The site on this target, a yippee-like protein from Bilateria, posed a mixed chemical problem. It combined exposed strand backbone, hydrophobic side chains and basic residues, so a binder had to cover nonpolar surface while satisfying the polar groups beside it.

Target sequence: MGRLFLEHLGGTRLFSCTNCDVFLTNRSELVSTRFTGATGRAFLFNKVVNLDFGEVQDRIMLTGRHMVRDVSCKKCKVKLGWMYEFATDESQRYKEGRVILERALITESEGFPENVVKNQETDTSPAVSSH

Starting binder, 75 residues: EYHFSPRNQRIINQLVEELRAQLENNPHVDIDDLEKYIANQLRKRGVTDPKEIKKMVKVLAEAFLKMHAAYYAAQ

Computed backbone of the complex, before any changes:
Amino acid sequence: MGRLFLEHLGGTRLFSCTNCDVFLTNRSELVSTRFTGATGRAFLFNKVVNLDFGEVQDRIMLTGRHMVRDVSCKKCKVKLGWMYEFATDESQRYKEGRVILERALITESEGFPENVVKNQETDTSPAVSSH
Amino acid sequence: EYHFSPRNQRIINQLVEELRAQLENNPHVDIDDLEKYIANQLRKRGVTDPKEIKKMVKVLAEAFLKMHAAYYAAQ
């Protein structure tokens, strides 16, 4: 339950976790909307913040061997998608370092003014520790 | 609906089952990559007419996406 360090990338078109509303990314980081995932559509993003990463998984996919990690919301721990760590096939390397988020698990909203980047404690880390 | 020769219908049926076996390891799929994969599988089986490949890819990709949605809804 300790202090939670959260980041923000700024921007005017934001994506946040649908479950707990923590900021994740913005539309300028969107690379592709042409994915399907476990809950329906999925989006590939160049950079996403406020995630926890799972262990590396070695998977043999339709498109070749990949190493991936599950990604979860740092605040509420809901699984949101995964991160591509490595791809053996050259045509798939564009995904390396990028994150898939399930469209049904994120919410798009209007953003705040640009250049607003701050680290904030969340509702899951009350100001008074009472364990 | 599309109409396929008996040979191409057998290829479709075979690929549907092969794609079904891929569902568990492919929770996230780039639709463009899926279509390229299917087109390559059709060429390996001797389907060479680009118009026929396009129709078969559409049918097979749609079948995969339906199976994919059902598989993960049951998880």

The binder had three helices and met the target largely through the loop between the first two and the start of the second. All structures and binding effects described here were predicted by computation, and none was measured. Each variant carried substitutions in the binder and was compared with the baseline, the best design up to that point.

## Variant 1: positions 13, 21 and 31

Asparagine 13 was changed to aspartate, alanine 21 to lysine and isoleucine 31 to glutamate. Only Ile31 had made steady contact, packing against target Arg34 and hydrogen bonding with it backbone to backbone. The predicted effect was positive, and all three substitutions entered the baseline. Glu31 kept those contacts, packed against target Phe35 and hydrogen bonded to target Thr36, which an isoleucine side chain cannot do. Asp13 and Lys21 stayed off the interface, making Glu31 the likeliest, though unproven, contributor.

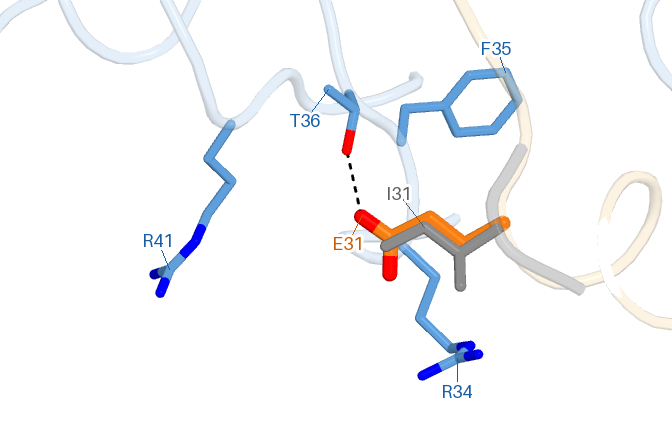
Isoleucine 31 to glutamate beside target Arg34, Phe35 and Thr36, with the old side chain gray, the new one orange and target residues blue. In every panel, a dashed line is a polar contact in that particular model; the discussion ignores those that don't recur across predictions.

## Variant 2: positions 28 and 30

This variant changed histidine 28 to tyrosine and aspartate 30 to tryptophan. His28 had lain against target Gly37, Trp82 and Ile100 and hydrogen bonded to Glu102; Asp30 had packed on target Phe35 and hydrogen bonded to Tyr94. The pair was predicted to be strongly deleterious. No reliable complex emerged, perhaps because the loop could not accommodate larger rings.

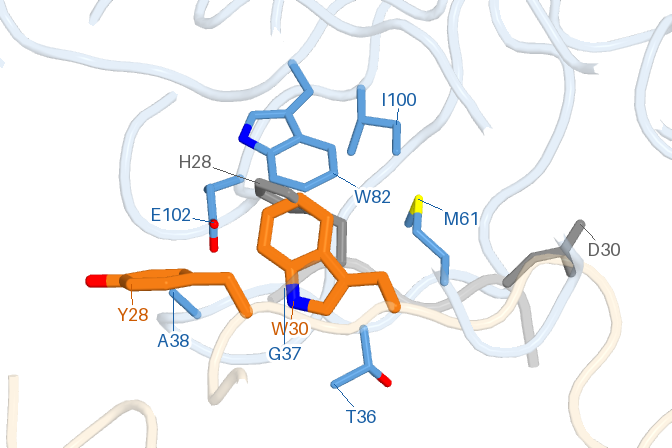
Histidine 28 to tyrosine and aspartate 30 to tryptophan, overlaid on the baseline pose near target Gly37, Trp82 and Glu102.

## Variant 3: positions 22 and 30

Glutamine 22 to methionine altered a contact with target Leu62, while aspartate 30 to tyrosine replaced the partner of target Phe35 and Tyr94. The variant underperformed badly in silico. Its placement was uncertain, and the recurrence of an aromatic residue at position 30 suggested a need for the small carboxylate.

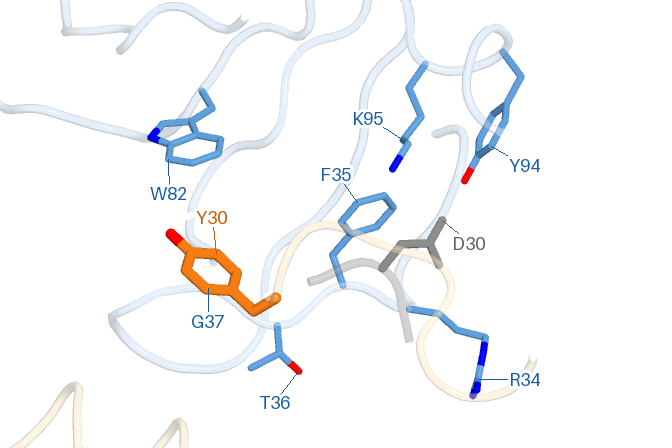
Aspartate 30 to tyrosine, superimposed on the baseline pose among target Phe35, Tyr94 and Lys95.

## Variant 4: positions 25, 29 and 31

The substitutions were asparagine 25 to tryptophan, valine 29 to histidine and glutamate 31 to isoleucine. Asn25 had grazed target Arg59, Ile60 and Met61, Val29 had shared a backbone hydrogen bond with target Thr36, and Glu31 had engaged target Arg34 through Thr36. The predicted effect was strongly negative. No dependable binding mode remained; added loop bulk and loss of the glutamate were both plausible causes.

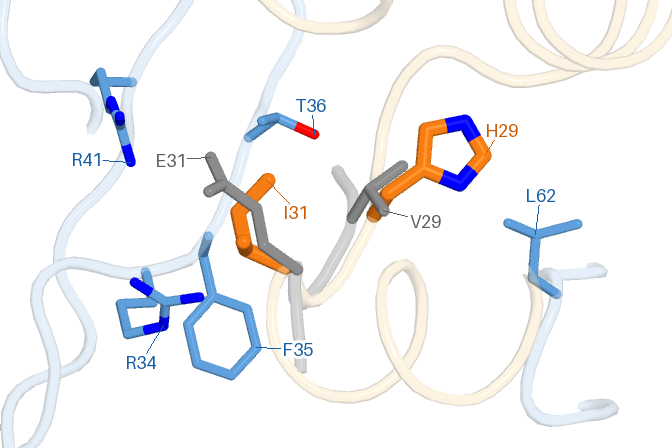
Valine 29 to histidine and glutamate 31 to isoleucine near target Arg34, Phe35, Thr36 and Leu62.

## Variant 5: positions 26, 31 and 65

Asparagine 26 was changed to glutamine, glutamate 31 to methionine and leucine 65 to methionine. Asn26 had packed against target Met61 and Leu62, hydrogen bonding to the latter's backbone, while Glu31 and Leu65 had both contacted target Thr36. The combination was predicted to be highly deleterious. Gln26 preserved its contacts, and Met31 still met target Arg34 and Phe35, but neither methionine engaged Thr36. Losing both the hydrogen bond and the packing at that threonine probably mattered.

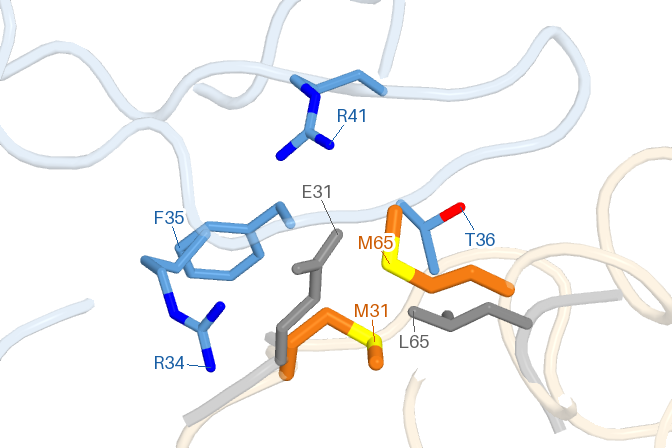
Glutamate 31 to methionine and leucine 65 to methionine around target Arg34, Phe35 and Thr36.

## Variant 6: positions 29, 30 and 34

Here the changes were valine 29 to alanine, aspartate 30 to threonine and leucine 34 to methionine. Val29 had paired with the backbone of target Thr36, Asp30 had met target Phe35 and Tyr94, and Leu34 had brushed target Leu62. In silico, the variant underperformed by a wide margin. It could not be placed reliably even without bulky additions, suggesting that shape or charge also mattered here.

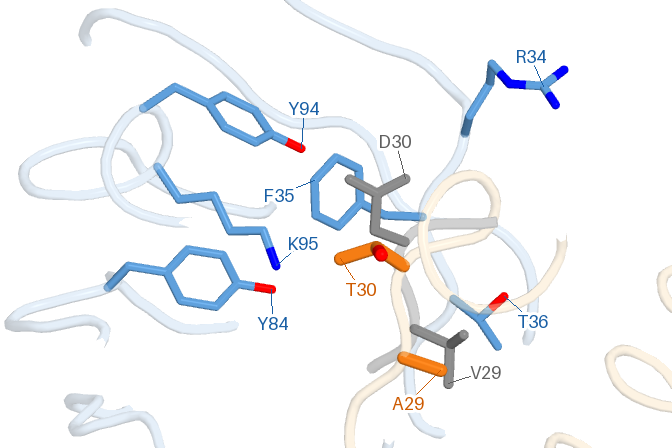
Valine 29 to alanine and aspartate 30 to threonine near target Phe35, Thr36, Tyr94 and Lys95.

## Variant 7: positions 48 and 70

Threonine 48 to lysine and alanine 70 to glutamate affected a loop and the third helix, where neither residue had steadily touched the target. The variant outperformed the baseline in silico, and both substitutions were carried forward. Neither new residue engaged the target, so direct contact did not explain the gain. In the new model, however, binder Glu31 had added a salt bridge to target Arg34, and binder Asp30 one to target Lys95.

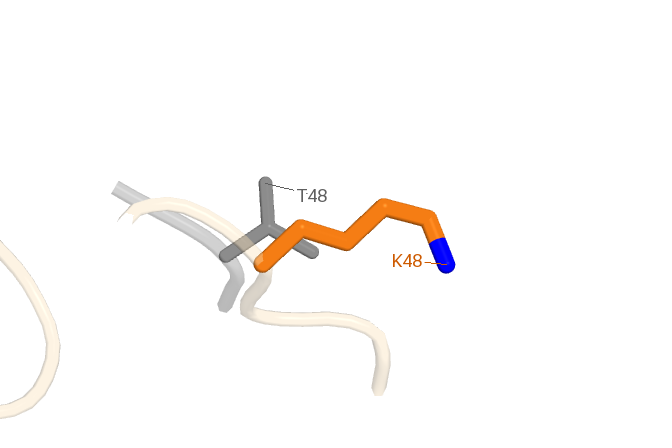
Threonine 48 to lysine, with no target residue close enough to draw.

## Variant 8: positions 14 and 66

Glutamine 14 was changed to lysine and lysine 66 to glutamate, both at helical positions without steady target contact. The predicted effect was markedly negative. The new residues also stayed off the interface, although binder Asp33 stopped packing against target Gln92. That small change did not readily explain so large a decline.

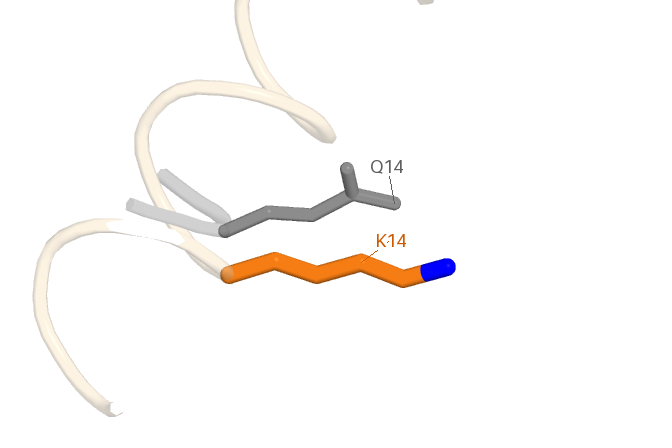
Glutamine 14 to lysine, with no target residue within drawing range.

## Variant 9: positions 30, 33 and 34

This variant combined aspartate 30 to phenylalanine, aspartate 33 to leucine and leucine 34 to arginine. Both aspartates had formed salt bridges with target Lys95, with Asp30 also hydrogen bonding to target Tyr94 and Asp33 to target Gln92. Leu34 had skimmed target Leu62 and Thr63. The set was predicted to be severely deleterious. No credible complex formed, plausibly because carboxylates were removed and positive charge added beside a basic patch.

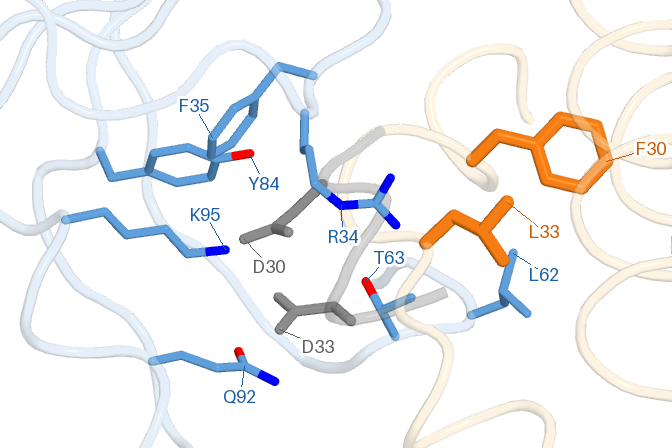
Aspartate 30 to phenylalanine and aspartate 33 to leucine, overlaid on the baseline pose near target Phe35, Gln92 and Lys95.

## Variant 10: positions 31 and 72

Glutamate 31 to lysine reversed the charge of a residue that had bridged to target Arg34 and hydrogen bonded to Thr36. Tyrosine 72 to isoleucine replaced a ring resting on target Ala38. The variant underperformed heavily in silico. Its binding mode was unresolved; repulsion between Lys31 and the target arginine was a reasonable explanation, though losing the ring may have contributed.

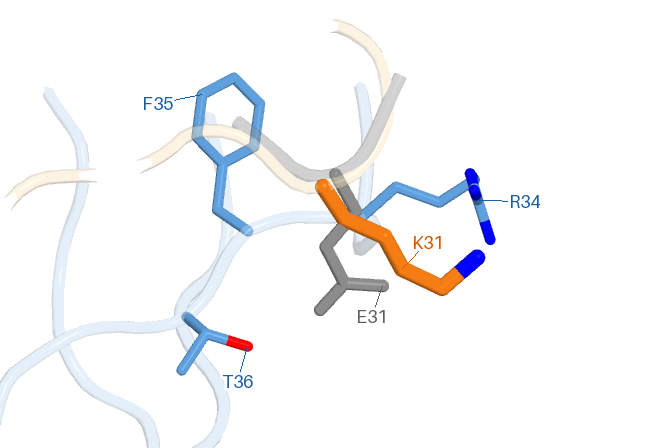
Glutamate 31 to lysine, superimposed on the baseline pose beside target Arg34, Phe35 and Thr36.

## Variant 11: positions 35 and 37

Glutamate 35, which had formed a salt bridge with target Arg34, was changed to lysine, and tyrosine 37, which had packed on target Leu62, to aspartate. The predicted effect was strongly negative. Lys35 made no steady contact, and binder Glu31 also lost its bridge to Arg34. Asp37 still touched Leu62, but a carboxylate probably suited that hydrophobic surface poorly. Binder Pro27 and His28 gained contacts, including with target Ala38 and Gly37, without evidently compensating.

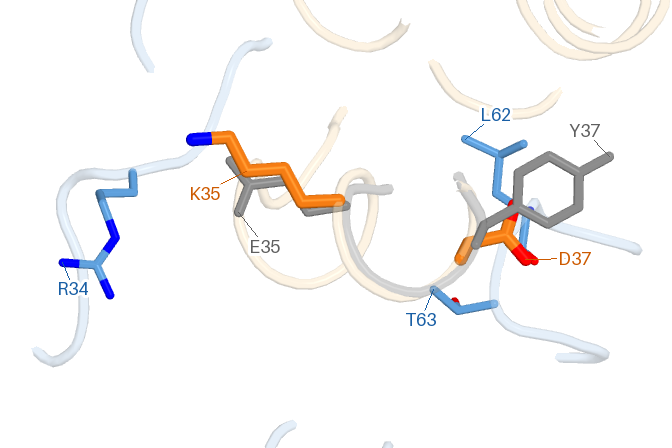
Glutamate 35 to lysine and tyrosine 37 to aspartate near target Arg34, Leu62 and Thr63.

## Variant 12: positions 29 and 34

Valine 29 to phenylalanine altered the backbone partner of target Thr36, and leucine 34 to tyrosine altered a glancing contact with target Leu62 and Thr63. These substitutions were predicted to be very deleterious. The complex was again poorly defined. Although their side chains made little target contact, the original aliphatic residues may have supported the binder's local shape.

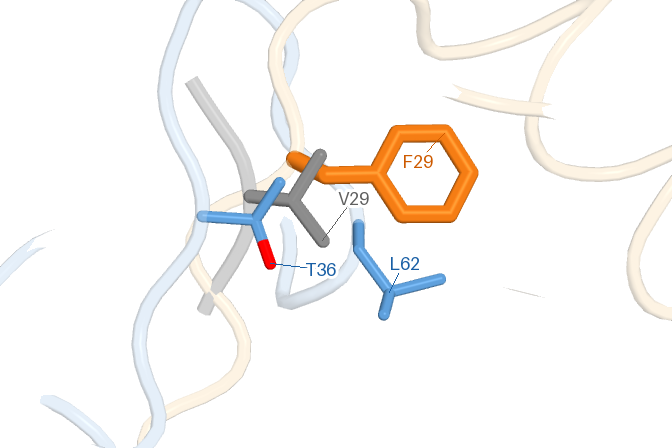
Valine 29 to phenylalanine near target Thr36 and Leu62.

## Variant 13: positions 42 and 74

Leucine 42 was changed to isoleucine and alanine 74 to serine; neither had steadily contacted the target. The pair was predicted to be roughly neutral, and the baseline was retained. Both new residues remained off the interface, consistent with tolerance of conservative changes there.

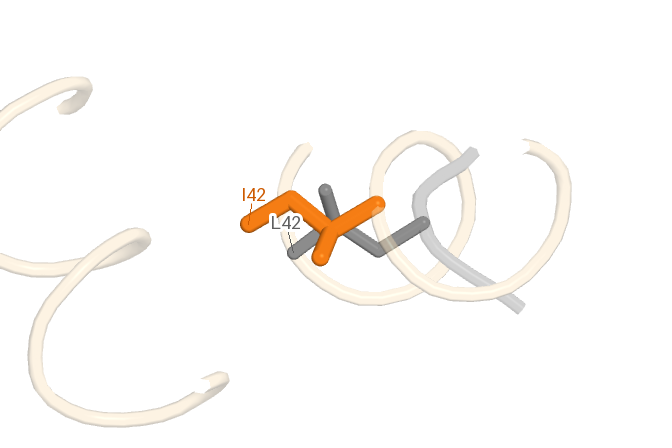
Leucine 42 to isoleucine, with no target residue near enough to show.

## Variant 14: positions 13, 21 and 31

Aspartate 13 to asparagine, lysine 21 to alanine and glutamate 31 to isoleucine restored the starting residues at these positions. Only Glu31 had engaged the target, at Arg34, Phe35 and Thr36. The variant substantially underperformed in silico. Ile31 kept only the packing and backbone bond with Arg34, and the salt bridges from binder Asp30 and Glu35 also disappeared, while Pro27 and His28 again gained contacts. Glu31 thus appeared to support a wider polar network, although it was not tested alone.

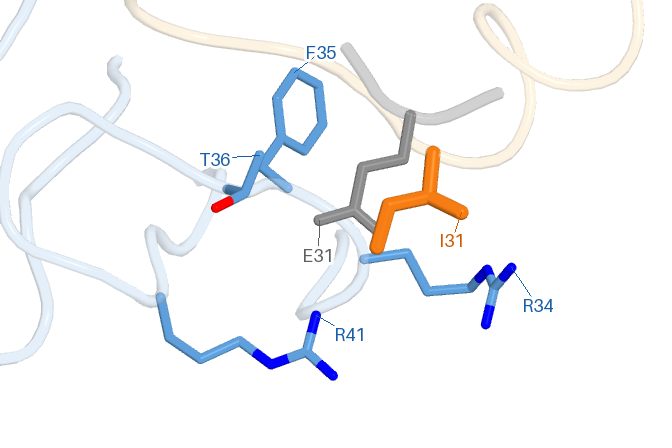
Glutamate 31 to isoleucine beside target Arg34, Phe35, Thr36 and Arg41.

## Variant 15: positions 33 and 68

Aspartate 33 was changed to alanine and histidine 68 to asparagine. Asp33 had contacted target Thr63, Gln92 and Lys95, and His68 had packed against target Thr36. The predicted effect was negative, though milder than the preceding declines. Ala33 retained only the Thr63 contact, and Asn68 had no steady partner. The lost polar bonds, the lost packing or both could have been responsible.

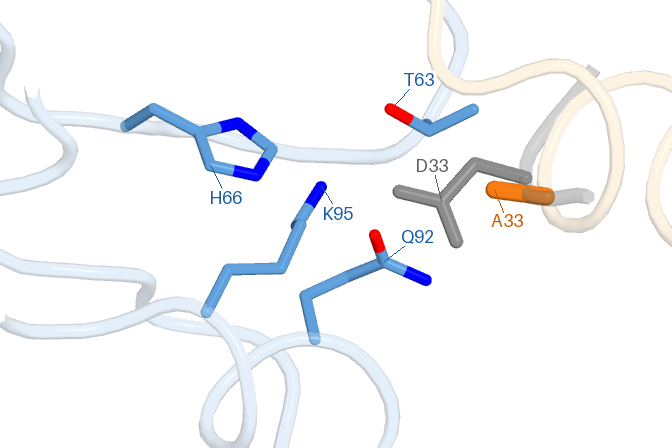
Aspartate 33 to alanine near target Thr63, Gln92 and Lys95.

## Variant 16: positions 22, 35 and 36

The substitutions were glutamine 22 to isoleucine, glutamate 35 to arginine and lysine 36 to phenylalanine. Gln22 had packed on target Leu62, Glu35 had bridged to target Arg34, and Lys36 had grazed target Ser91. Together they were predicted to be strongly deleterious. Ile22 still met Leu62, now joined by binder Leu34, but Arg35 and Phe36 found no steady partner. Binder Asn26 lost its packing on target Met61, and Glu31 its bridge to Arg34. As in variant 11, positive charge at position 35 may have disturbed the acidic cluster around that arginine.

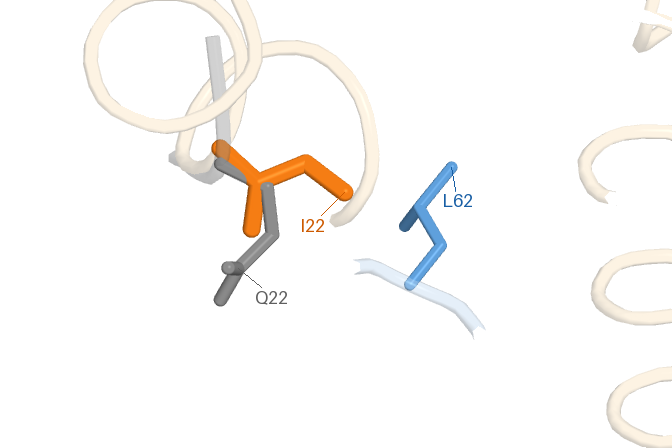
Glutamine 22 to isoleucine beside target Leu62.

## The final design and the target's preferences

The best design overall was variant 7, carrying Asp13, Lys21, Glu31, Lys48 and Glu70. It far outperformed the starting binder in silico, and its interface was predicted with confidence.

Final sequence: EYHFSPRNQRIIDQLVEELRKQLENNPHVDEDDLEKYIANQLRKRGVKDPKEIKKMVKVLAEAFLKMHAEYYAAQ

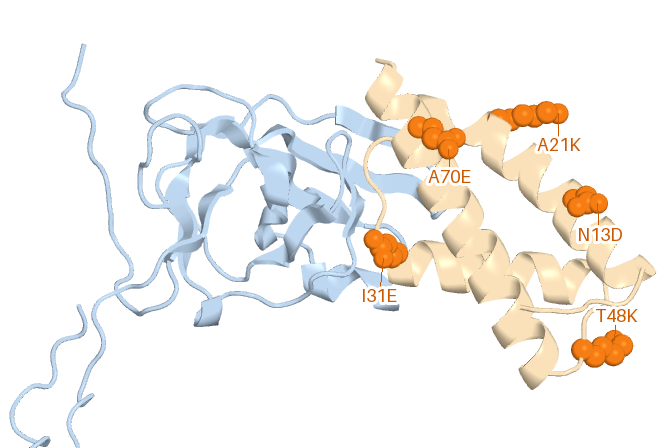
The final complex, with the target pale blue, the binder pale orange and side chains that differ from the start as orange spheres.

Because substitutions were always combined, preferences at single positions remained inferences. The predictions favored an acidic binder surface, with Glu31, Asp32 and Glu35 around target Arg34, and Asp30 and Asp33 facing target Lys95 while hydrogen bonding to Tyr94 and Gln92. Backbone bonds from binder Val29 and Glu31 paired this segment with target Thr36 and Arg34, and glutamate's side chain also suited Thr36.

Packing surrounded this polar center. Binder Leu19, Gln22, Asn26, Tyr37 and Phe64 enclosed target Leu62, His28 rested on target Trp82, Leu65 and His68 covered target Thr36, and Tyr72 met target Ala38. The predictions favored retaining these shapes, along with aliphatic Val29 and Leu34. They disfavored variants with aromatic residues at positions 29, 30 or 34, basic residues at 31, 34 or 35, nonpolar replacements for the carboxylates at 30, 31 or 33, or aspartate at 37. Charge changes away from the interface shifted predicted binding in both directions and could not be assumed harmless.